# Designing a minibinder for an ASCH domain protein, one variant at a time

The target is an ASCH domain-containing protein from the bacterium Actinotalea, and the sequence used here may be only one domain of it. The binder is a minibinder, a small helical protein of 81 residues. Nothing here was tested at the bench: the structures and the outcomes alike are what a structure prediction model computes.

Target sequence: MTSDARSRPVAPHDEATARRMWDEYVAAHPGLPAEEPVVDHFGDSAGLADELLDLVLHGPKRATAALVVEFVESGEPLPRLGSHWVACDGDGGPRAILRSTELRLEVVFERFAVVWPPEHADGTEHADGGASGSTS

Starting binder: MKLDFDLNNEQDVKILARLMAASSRPGTQSYRLFKEGKLSRKEMIERLRIFLKGANEYGADAFKGELRIGKELADDFPDNQ

The modelled site has three parts. At its center, the target's A65, A66 and L67 form a small apolar strand surface, with F109 nearby. Around it lie acidic residues, D40, E70, E73, E76 and E110, along with the aromatic W85. To one side, a target helix offers L48, L52 and L55, with R6 and K61 adding positive charge.

The starting binder meets the center with F51 and F63, the acidic region with R25, S30 and R47, and the target helix with E66, I69 and L73. Its Y58 reaches the strand residues R104 and F109. Each variant below is compared with the parent, meaning the best design so far.

1. What happens if two neighbors of the target helix become small or acidic, with E66→S + L73→D on the binder's last helix? This variant is predicted to bind worse, so the parent stays. E66 had a salt bridge with the target's K61 and touched L52; S66 has only slight contact with L52 and L55. D73 gives up L48 but forms a salt bridge with the target's R6. Perhaps serine is simply too small to replace what glutamate did, though the two substitutions can't be separated.

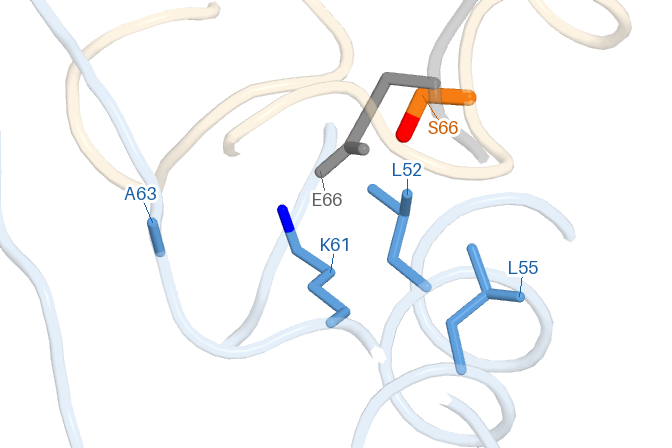
The binder's E66→S substitution, with the old side chain in gray, the new one in orange, and the target's L52, L55, K61 and A63 in blue. Here and below, any dashes link polar atoms that lie close in one sampled model; the text follows the consensus of the predictions, so the two can differ.

2. Can the loop and the start of the second helix take larger side chains, as S24→R + Q29→L? The variant outperforms the parent in silico, and both substitutions are carried forward. S24 used its side chain to hydrogen-bond the backbone of the target's A65. R24 instead lies against W85, forms a salt bridge with E110, and hydrogen-bonds T64 through its own backbone. L29 touches E70 and E73, just as Q29 did. The longer reach of arginine toward W85 is a plausible source of the gain.

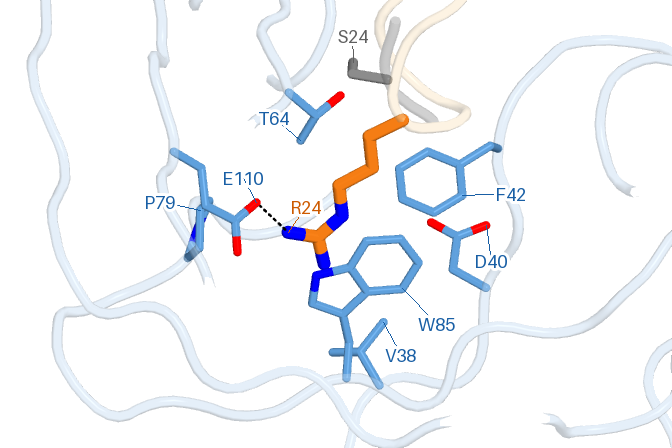
The binder's S24→R substitution, near the target's W85, E110, T64 and D40.

3. Does the last helix need its glutamates, or will E66→P + E72→V do? Predicted binding is about the same, and the parent is kept. P66 loses the salt bridge with the target's K61 but rests against L52 and L55. V72 removes a negative charge that sat close to the target's E51, leaving a slight contact with R6. Apolar contact from proline may make up for the lost charge pair.

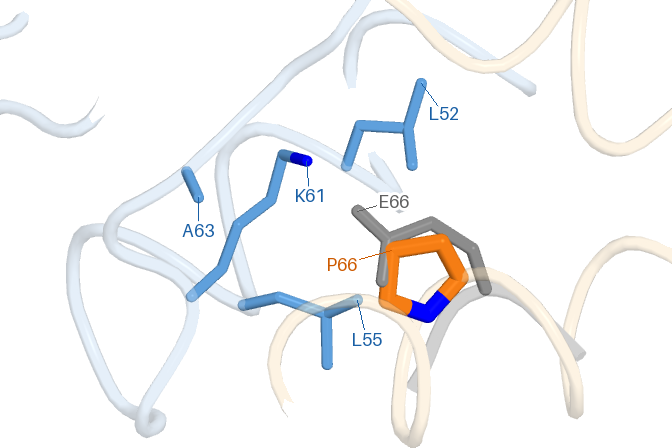
The binder's E66→P substitution, beside the target's L52, L55, K61 and A63.

4. What if one large aromatic is added and another removed, with R47→W + F63→A? This variant underperforms in silico and is dropped. R47 lies along the target's L67 and V69 and pairs with E73. W47 keeps the apolar neighbors and adds E70, but has no charge to offer E73. F63 touched A65 and F109, while A63 has no lasting contact, and Y58 also loses its side-chain hydrogen bond to the backbone of L105. A likely factor is that alanine is too small to fill the place of phenylalanine.

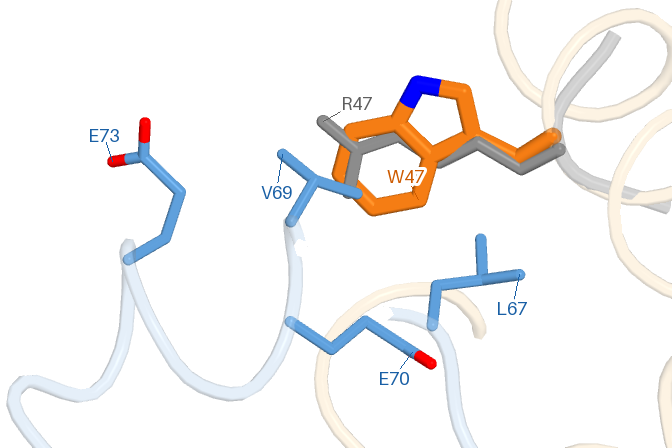
The binder's R47→W substitution, facing the target's L67, V69, E70 and E73.

5. Are the arginines at 24 and 47 replaceable by an aromatic and an acid, as R24→F + R47→E? The variant is predicted to bind far worse, and the parent stands. In the parent, R24 pairs with the target's E110 and R47 with E73. The model doesn't settle on a reliable placement for the variant, so its new contacts can't be read. Putting a negative charge at 47, where the parent faces E73, would be expected to hurt, but how much F24 contributes is unknown.

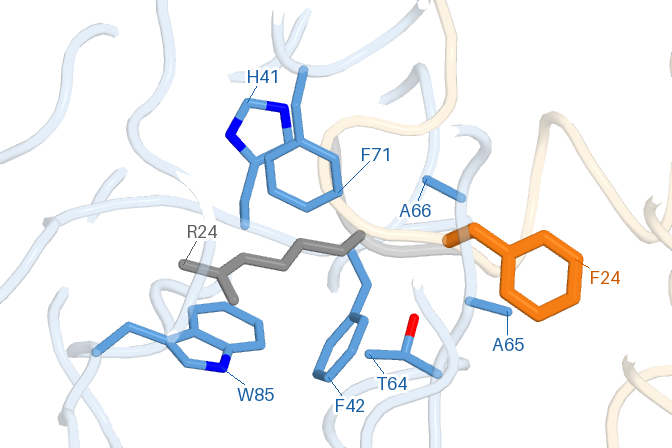
The binder's R24→F substitution, in the region of the target's W85, F71, T64 and F42.

6. How does the interface respond to S30→K + Y58→L, one change in helix 2 and one in helix 3? It responds badly: the variant falls far below the parent in silico and is set aside. S30 hydrogen-bonds the target's E70 through both backbone and side chain. Y58 sits against R104 and F109, and its side chain hydrogen-bonds the backbone of L105. The variant has no dependable placement to compare. Leucine can't make a tyrosine's side-chain hydrogen bond, which may be part of the loss.

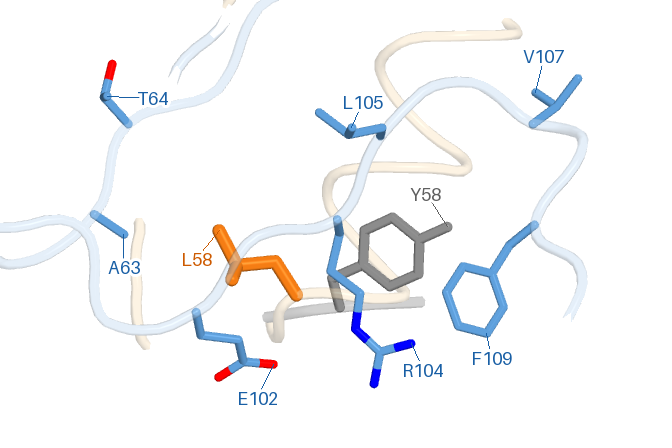
The binder's Y58→L substitution, near the target's R104, L105 and F109.

7. Is the hydroxyl of S30 worth keeping, or can it go in S30→A + K53→R? This variant is predicted to bind worse, so neither substitution is kept. A30 still hydrogen-bonds the target's E70 through its backbone, but the side-chain bond is gone. K53 had only a slight contact with E106, and R53 has none that lasts. The missing serine hydrogen bond is the more likely cause, since position 53 had little to lose.

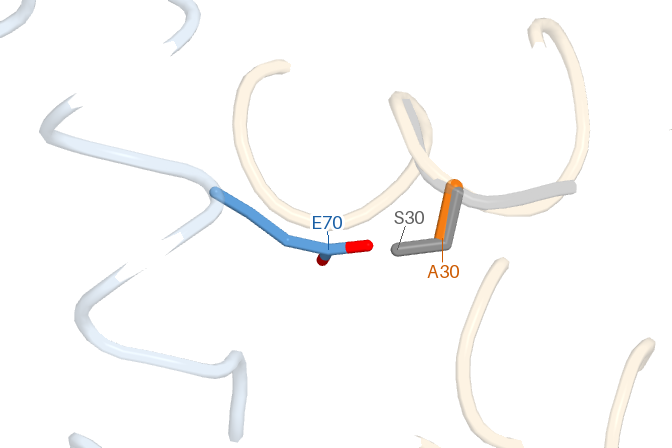
The binder's S30→A substitution, opposite the target's E70.

8. Can one positive residue stand in for another while a nearby tyrosine disappears, as R25→K + Y31→G? In silico the variant draws level with the parent, which remains in place. R25 forms salt bridges with the target's D40 and E76. Those are not seen for K25, though it stays against H41 and its backbone hydrogen-bonds both D40 and H41. Y31 had only a light contact with D44, and G31 has none. Lysine keeps the positive charge in an acidic area, which may be why little changes.

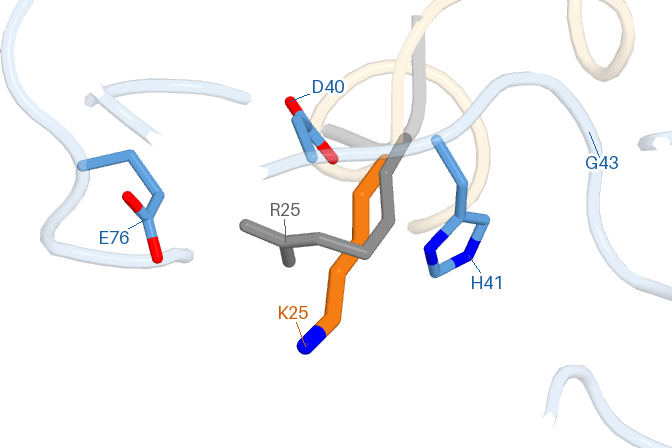
The binder's R25→K substitution, near the target's D40, H41, G43 and E76.

9. Must position 24 be charged, or does R24→I + K53→R serve as well? Predicted binding is essentially unchanged, and the parent is retained. I24 still lies against the target's W85 but loses the salt bridge with E110 and the backbone hydrogen bond to T64. Meanwhile R53 forms a salt bridge with E106, and Y58 gains contact with L105. The new charge pair at 53 may offset the one lost at 24.

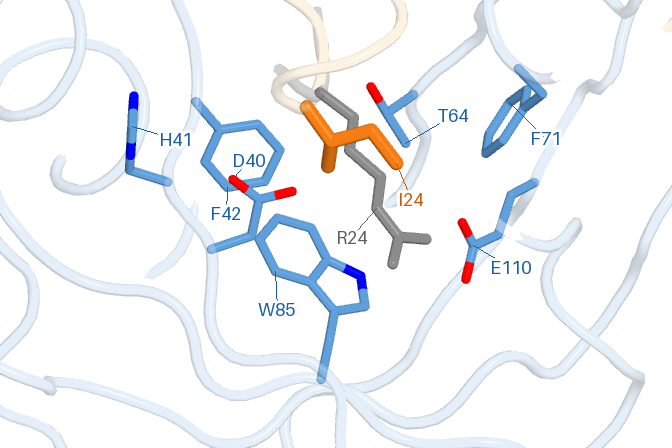
The binder's R24→I substitution, near the target's W85, E110, T64 and F71.

10. What does the model make of four changes at once, A22→R + R47→A + Y58→T + A62→I? It predicts far worse binding, and none of the four goes forward. In the parent, A22 touches the target's L52, R47 pairs with E73, Y58 lies on R104 and F109, and A62 makes only light contacts. No trustworthy placement emerges for the variant. Losing the arginine's charge and the tyrosine's ring together is a reasonable suspicion, but the blame can't be divided.

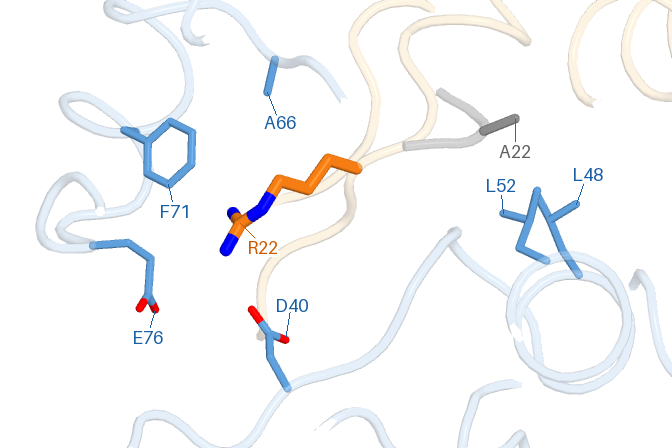
The binder's A22→R substitution, laid onto the earlier design's pose, near the target's L48, L52, A66 and F71.

11. Does a larger apolar residue at 69 help when an acid is placed at 30, in S30→E + I69→F? The variant is predicted to bind far worse, and the parent holds. F69 does widen its contact, from the target's E51 alone to E51, L52 and L55. But E30, though its backbone still hydrogen-bonds E70, now sits close to both E70 and E73, and R47 loses its salt bridge with E73. Repulsion between like charges is the likeliest explanation.

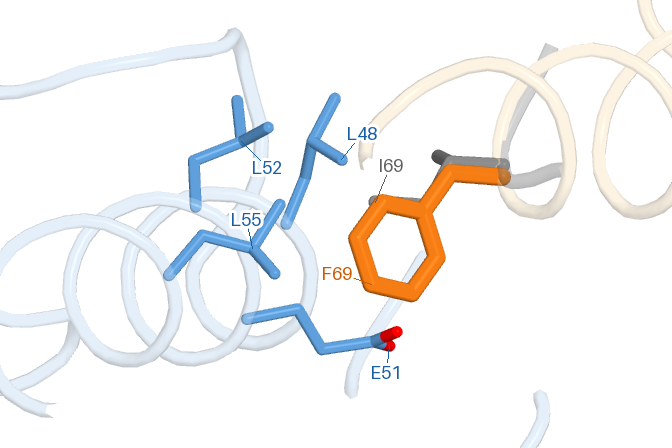
The binder's I69→F substitution, against the target's L48, E51, L52 and L55.

12. What if the pair of arginines becomes neutral and acidic, as R24→Q + R25→E? The result underperforms the parent in silico and is not adopted. Q24 keeps its contact with the target's W85 and its backbone bond to T64, and its side chain hydrogen-bonds D40, but the pairing with E110 is gone. E25 sits close to D40 and E76, where R25 had formed salt bridges. Reversing the charge beside two acids probably costs the most.

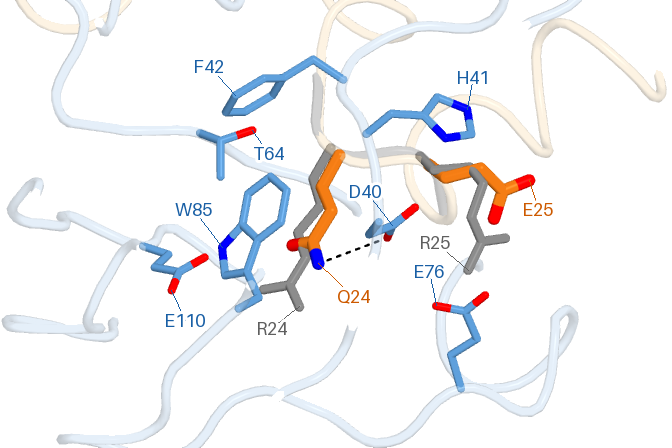
The binder's R24→Q and R25→E substitutions, among the target's D40, E76, W85 and E110.

13. Can two side chains be trimmed without harm, with F51→V + E72→D? The model predicts worse binding, and the parent is unchanged. F51 lies on the target's A65; V51 touches L67 instead. D72 has no lasting contact. Elsewhere, the side-chain hydrogen bonds from S23 to the backbone of A65 and from Y58 to the backbone of L105 disappear. Valine's smaller size may leave the apolar center less well filled.

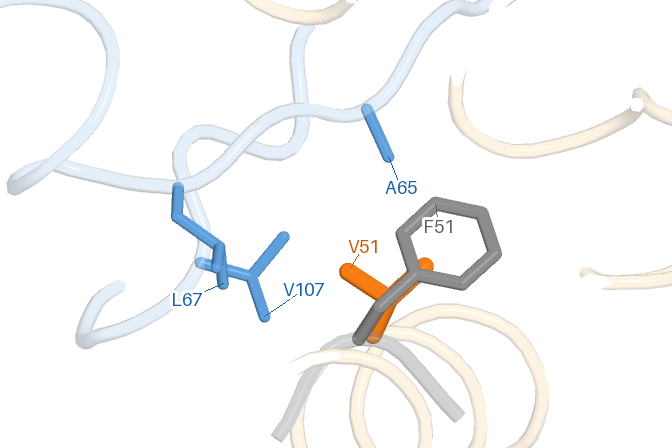
The binder's F51→V substitution, over the target's A65, L67 and V107.

14. What does a broader rework of helices 3 and 4 do, combining A55→V + F63→L + E66→D + L73→E? This variant outperforms the parent in silico, and all four substitutions are carried forward. V55 adds a light touch on the target's A65 and F109. L63 trades A65 for A63 and T64 while keeping F109. D66 preserves the salt bridge with K61. E73 gains one with R6, although it also sits near the acidic E51. That new charge pair may help, but D73 made the same pair in the first variant without rescuing it, so the credit stays shared.

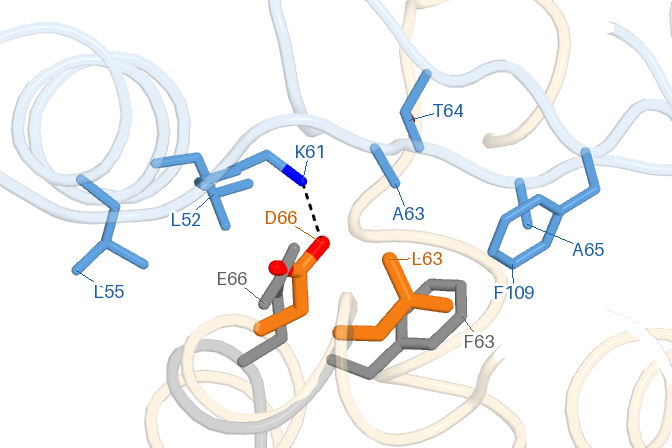
The binder's F63→L and E66→D substitutions, near the target's L52, K61, T64 and F109.

15. How much do two quiet positions on helix 4 matter, tried as A62→G + D75→N? Enough that the variant is predicted to bind worse, and the parent remains. Position 62 has only light contacts with the target before and after, and position 75 has none. The losses are elsewhere: L63 leaves the target's F109, and Y58 gives up its backbone hydrogen bond to R111. Glycine tends to loosen helices, which might explain this, but the contacts don't prove it.

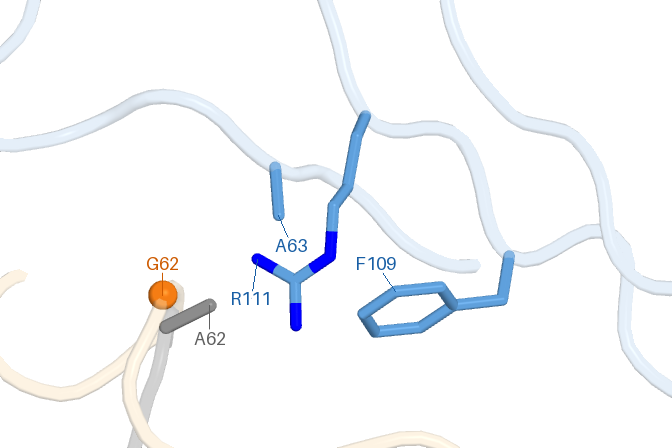
The binder's A62→G substitution, near the target's A63, F109 and R111.

16. Can the arginine pair be given up if other positions change too, as R24→S + R25→P + F51→Y + D66→E? Predicted binding is worse, and none of these is kept. In the parent, R24 pairs with the target's D40 and E110, and R25 with D40 and E76. S24 offers only a side-chain hydrogen bond to the backbone of A65, and P25 just touches D40 and F42. Y51 keeps A65 but loses L67, while E66 holds the salt bridge with K61. The loss of two positive charges among acids is the simplest reason.

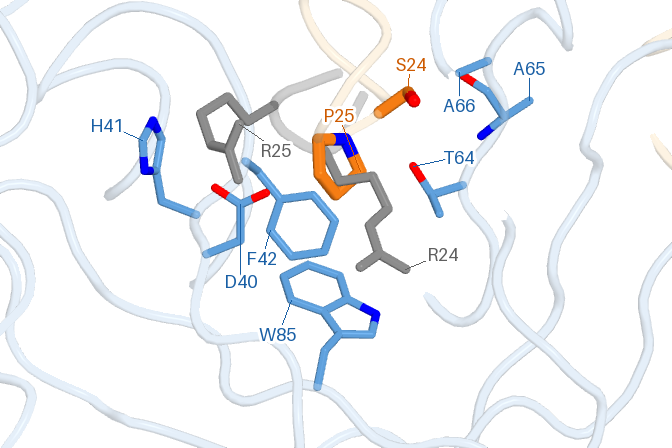
The binder's R24→S and R25→P substitutions, near the target's D40, F42, A65 and W85.

17. What follows from making one apolar contact polar and shortening another, with F51→Q + I69→V? The variant underperforms in silico, so the parent continues. Q51 has only faint contact with the target's A65, L67 and V107. V69 likewise has a weaker hold on E51, L52 and L55 than I69 had, and M20 drops its contact with L67. A polar glutamine is a poor match for an apolar surface, though valine may share the blame.

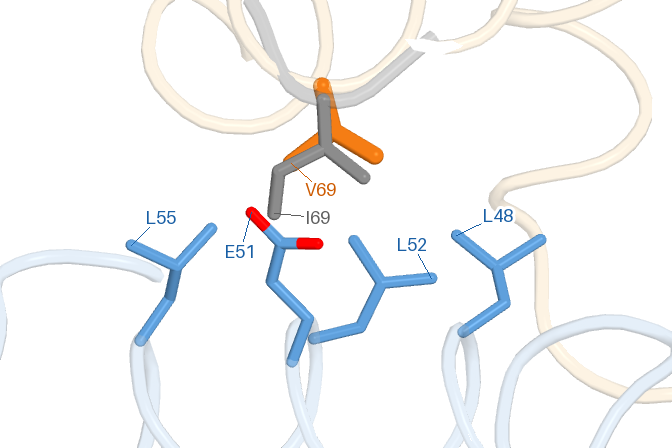
The binder's I69→V substitution, against the target's L48, E51, L52 and L55.

18. Would more apolar surface help, in S23→I + T28→L + F51→I + D76→W? The model predicts far worse binding, and the parent survives intact. I51 actually touches more of the target, namely A65, A66, L67 and V107. But S23 had used its side chain to hydrogen-bond T64 and the backbone of A65, and I23 keeps only a backbone bond to T64. L28 loses G43, and W76 finds no lasting contact. Isoleucine's inability to hydrogen-bond through its side chain is one likely cost among four changes.

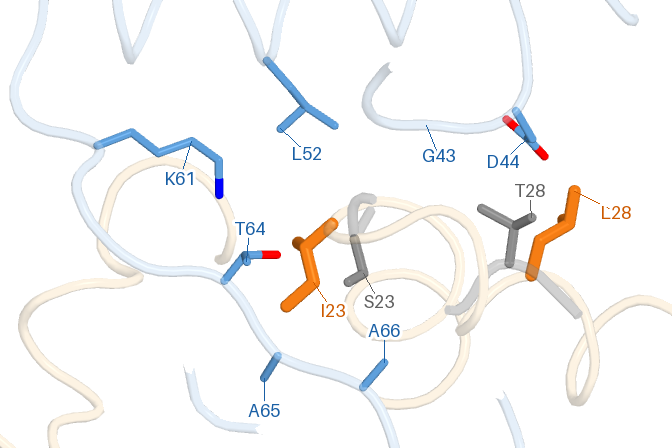
The binder's S23→I and T28→L substitutions, near the target's G43, D44, T64 and A65.

19. What do a reshaped apolar residue and a longer side chain bring, as M20→L + G65→E? This variant is predicted to bind better than the parent, and both substitutions are adopted. M20 touched the target's L67; L20 meets A66, L67 and E70. G65 had a slight contact with L55, which E65 makes fuller. Some contacts are lost, including R24 with F71 and I69 with L52. Leucine may simply suit this apolar patch better, but E65 could contribute as well.

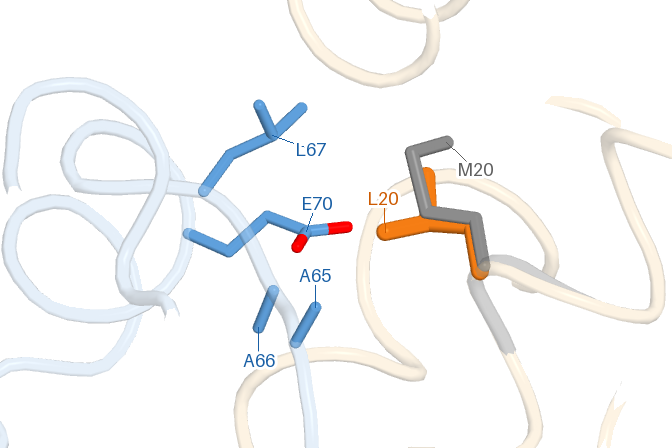
The binder's M20→L substitution, over the target's A65, A66, L67 and E70.

The last variant is the overall best. It carries M20→L, S24→R, Q29→L, A55→V, F63→L, G65→E, E66→D and L73→E, and is predicted to bind far better than the starting design.

Final binder: MKLDFDLNNEQDVKILARLLAASRRPGTLSYRLFKEGKLSRKEMIERLRIFLKGVNEYGADALKEDLRIGKEEADDFPDNQ

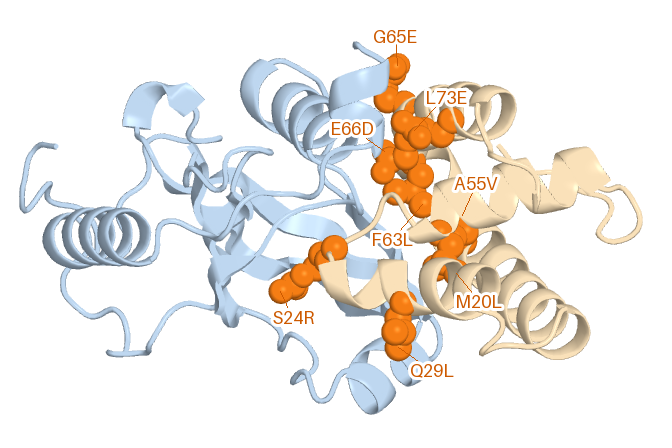
The whole final complex, with the target in pale blue, the binder in pale orange, and the side chains that differ from the start as orange spheres.

What does this target want from a binder? Above all, the predictions favor positive charge facing its acidic region. R25 sits between D40 and E76; lysine there held level, while glutamate and proline appeared only in weaker variants. R47 pairs with E73 and lies along L67 and V69, and tryptophan, glutamate and alanine all came with losses, though never alone. Position 24 is more forgiving: arginine came in with a gain, and isoleucine, which still reaches W85, held level beside K53→R.

S30 should stay small and able to hydrogen-bond E70. Alanine, lysine and glutamate all accompanied worse predictions, and the acid adds repulsion. Y58, with its ring and its hydrogen bond to L105, also looks worth keeping, since leucine and threonine each appeared in much weaker variants.

The apolar center calls for well-fitted apolar side chains. F51 is the safest choice there, as valine, tyrosine, glutamine and isoleucine all came with losses. Leucine at 20 and 63 arrived in improved designs, whereas alanine at 63 did not.

Along the target helix, I69 is best left alone. Position 66 accepts aspartate, and even proline held level, so its salt bridge with K61 seems helpful rather than essential. An acid at 73 can pair with R6, but its value depends on the company it keeps. The things to avoid are negative charge near E70, E73 and E76, and undersized or polar side chains over A65 and L67. Most of these lessons come from combined substitutions, so they are predictions to test one at a time.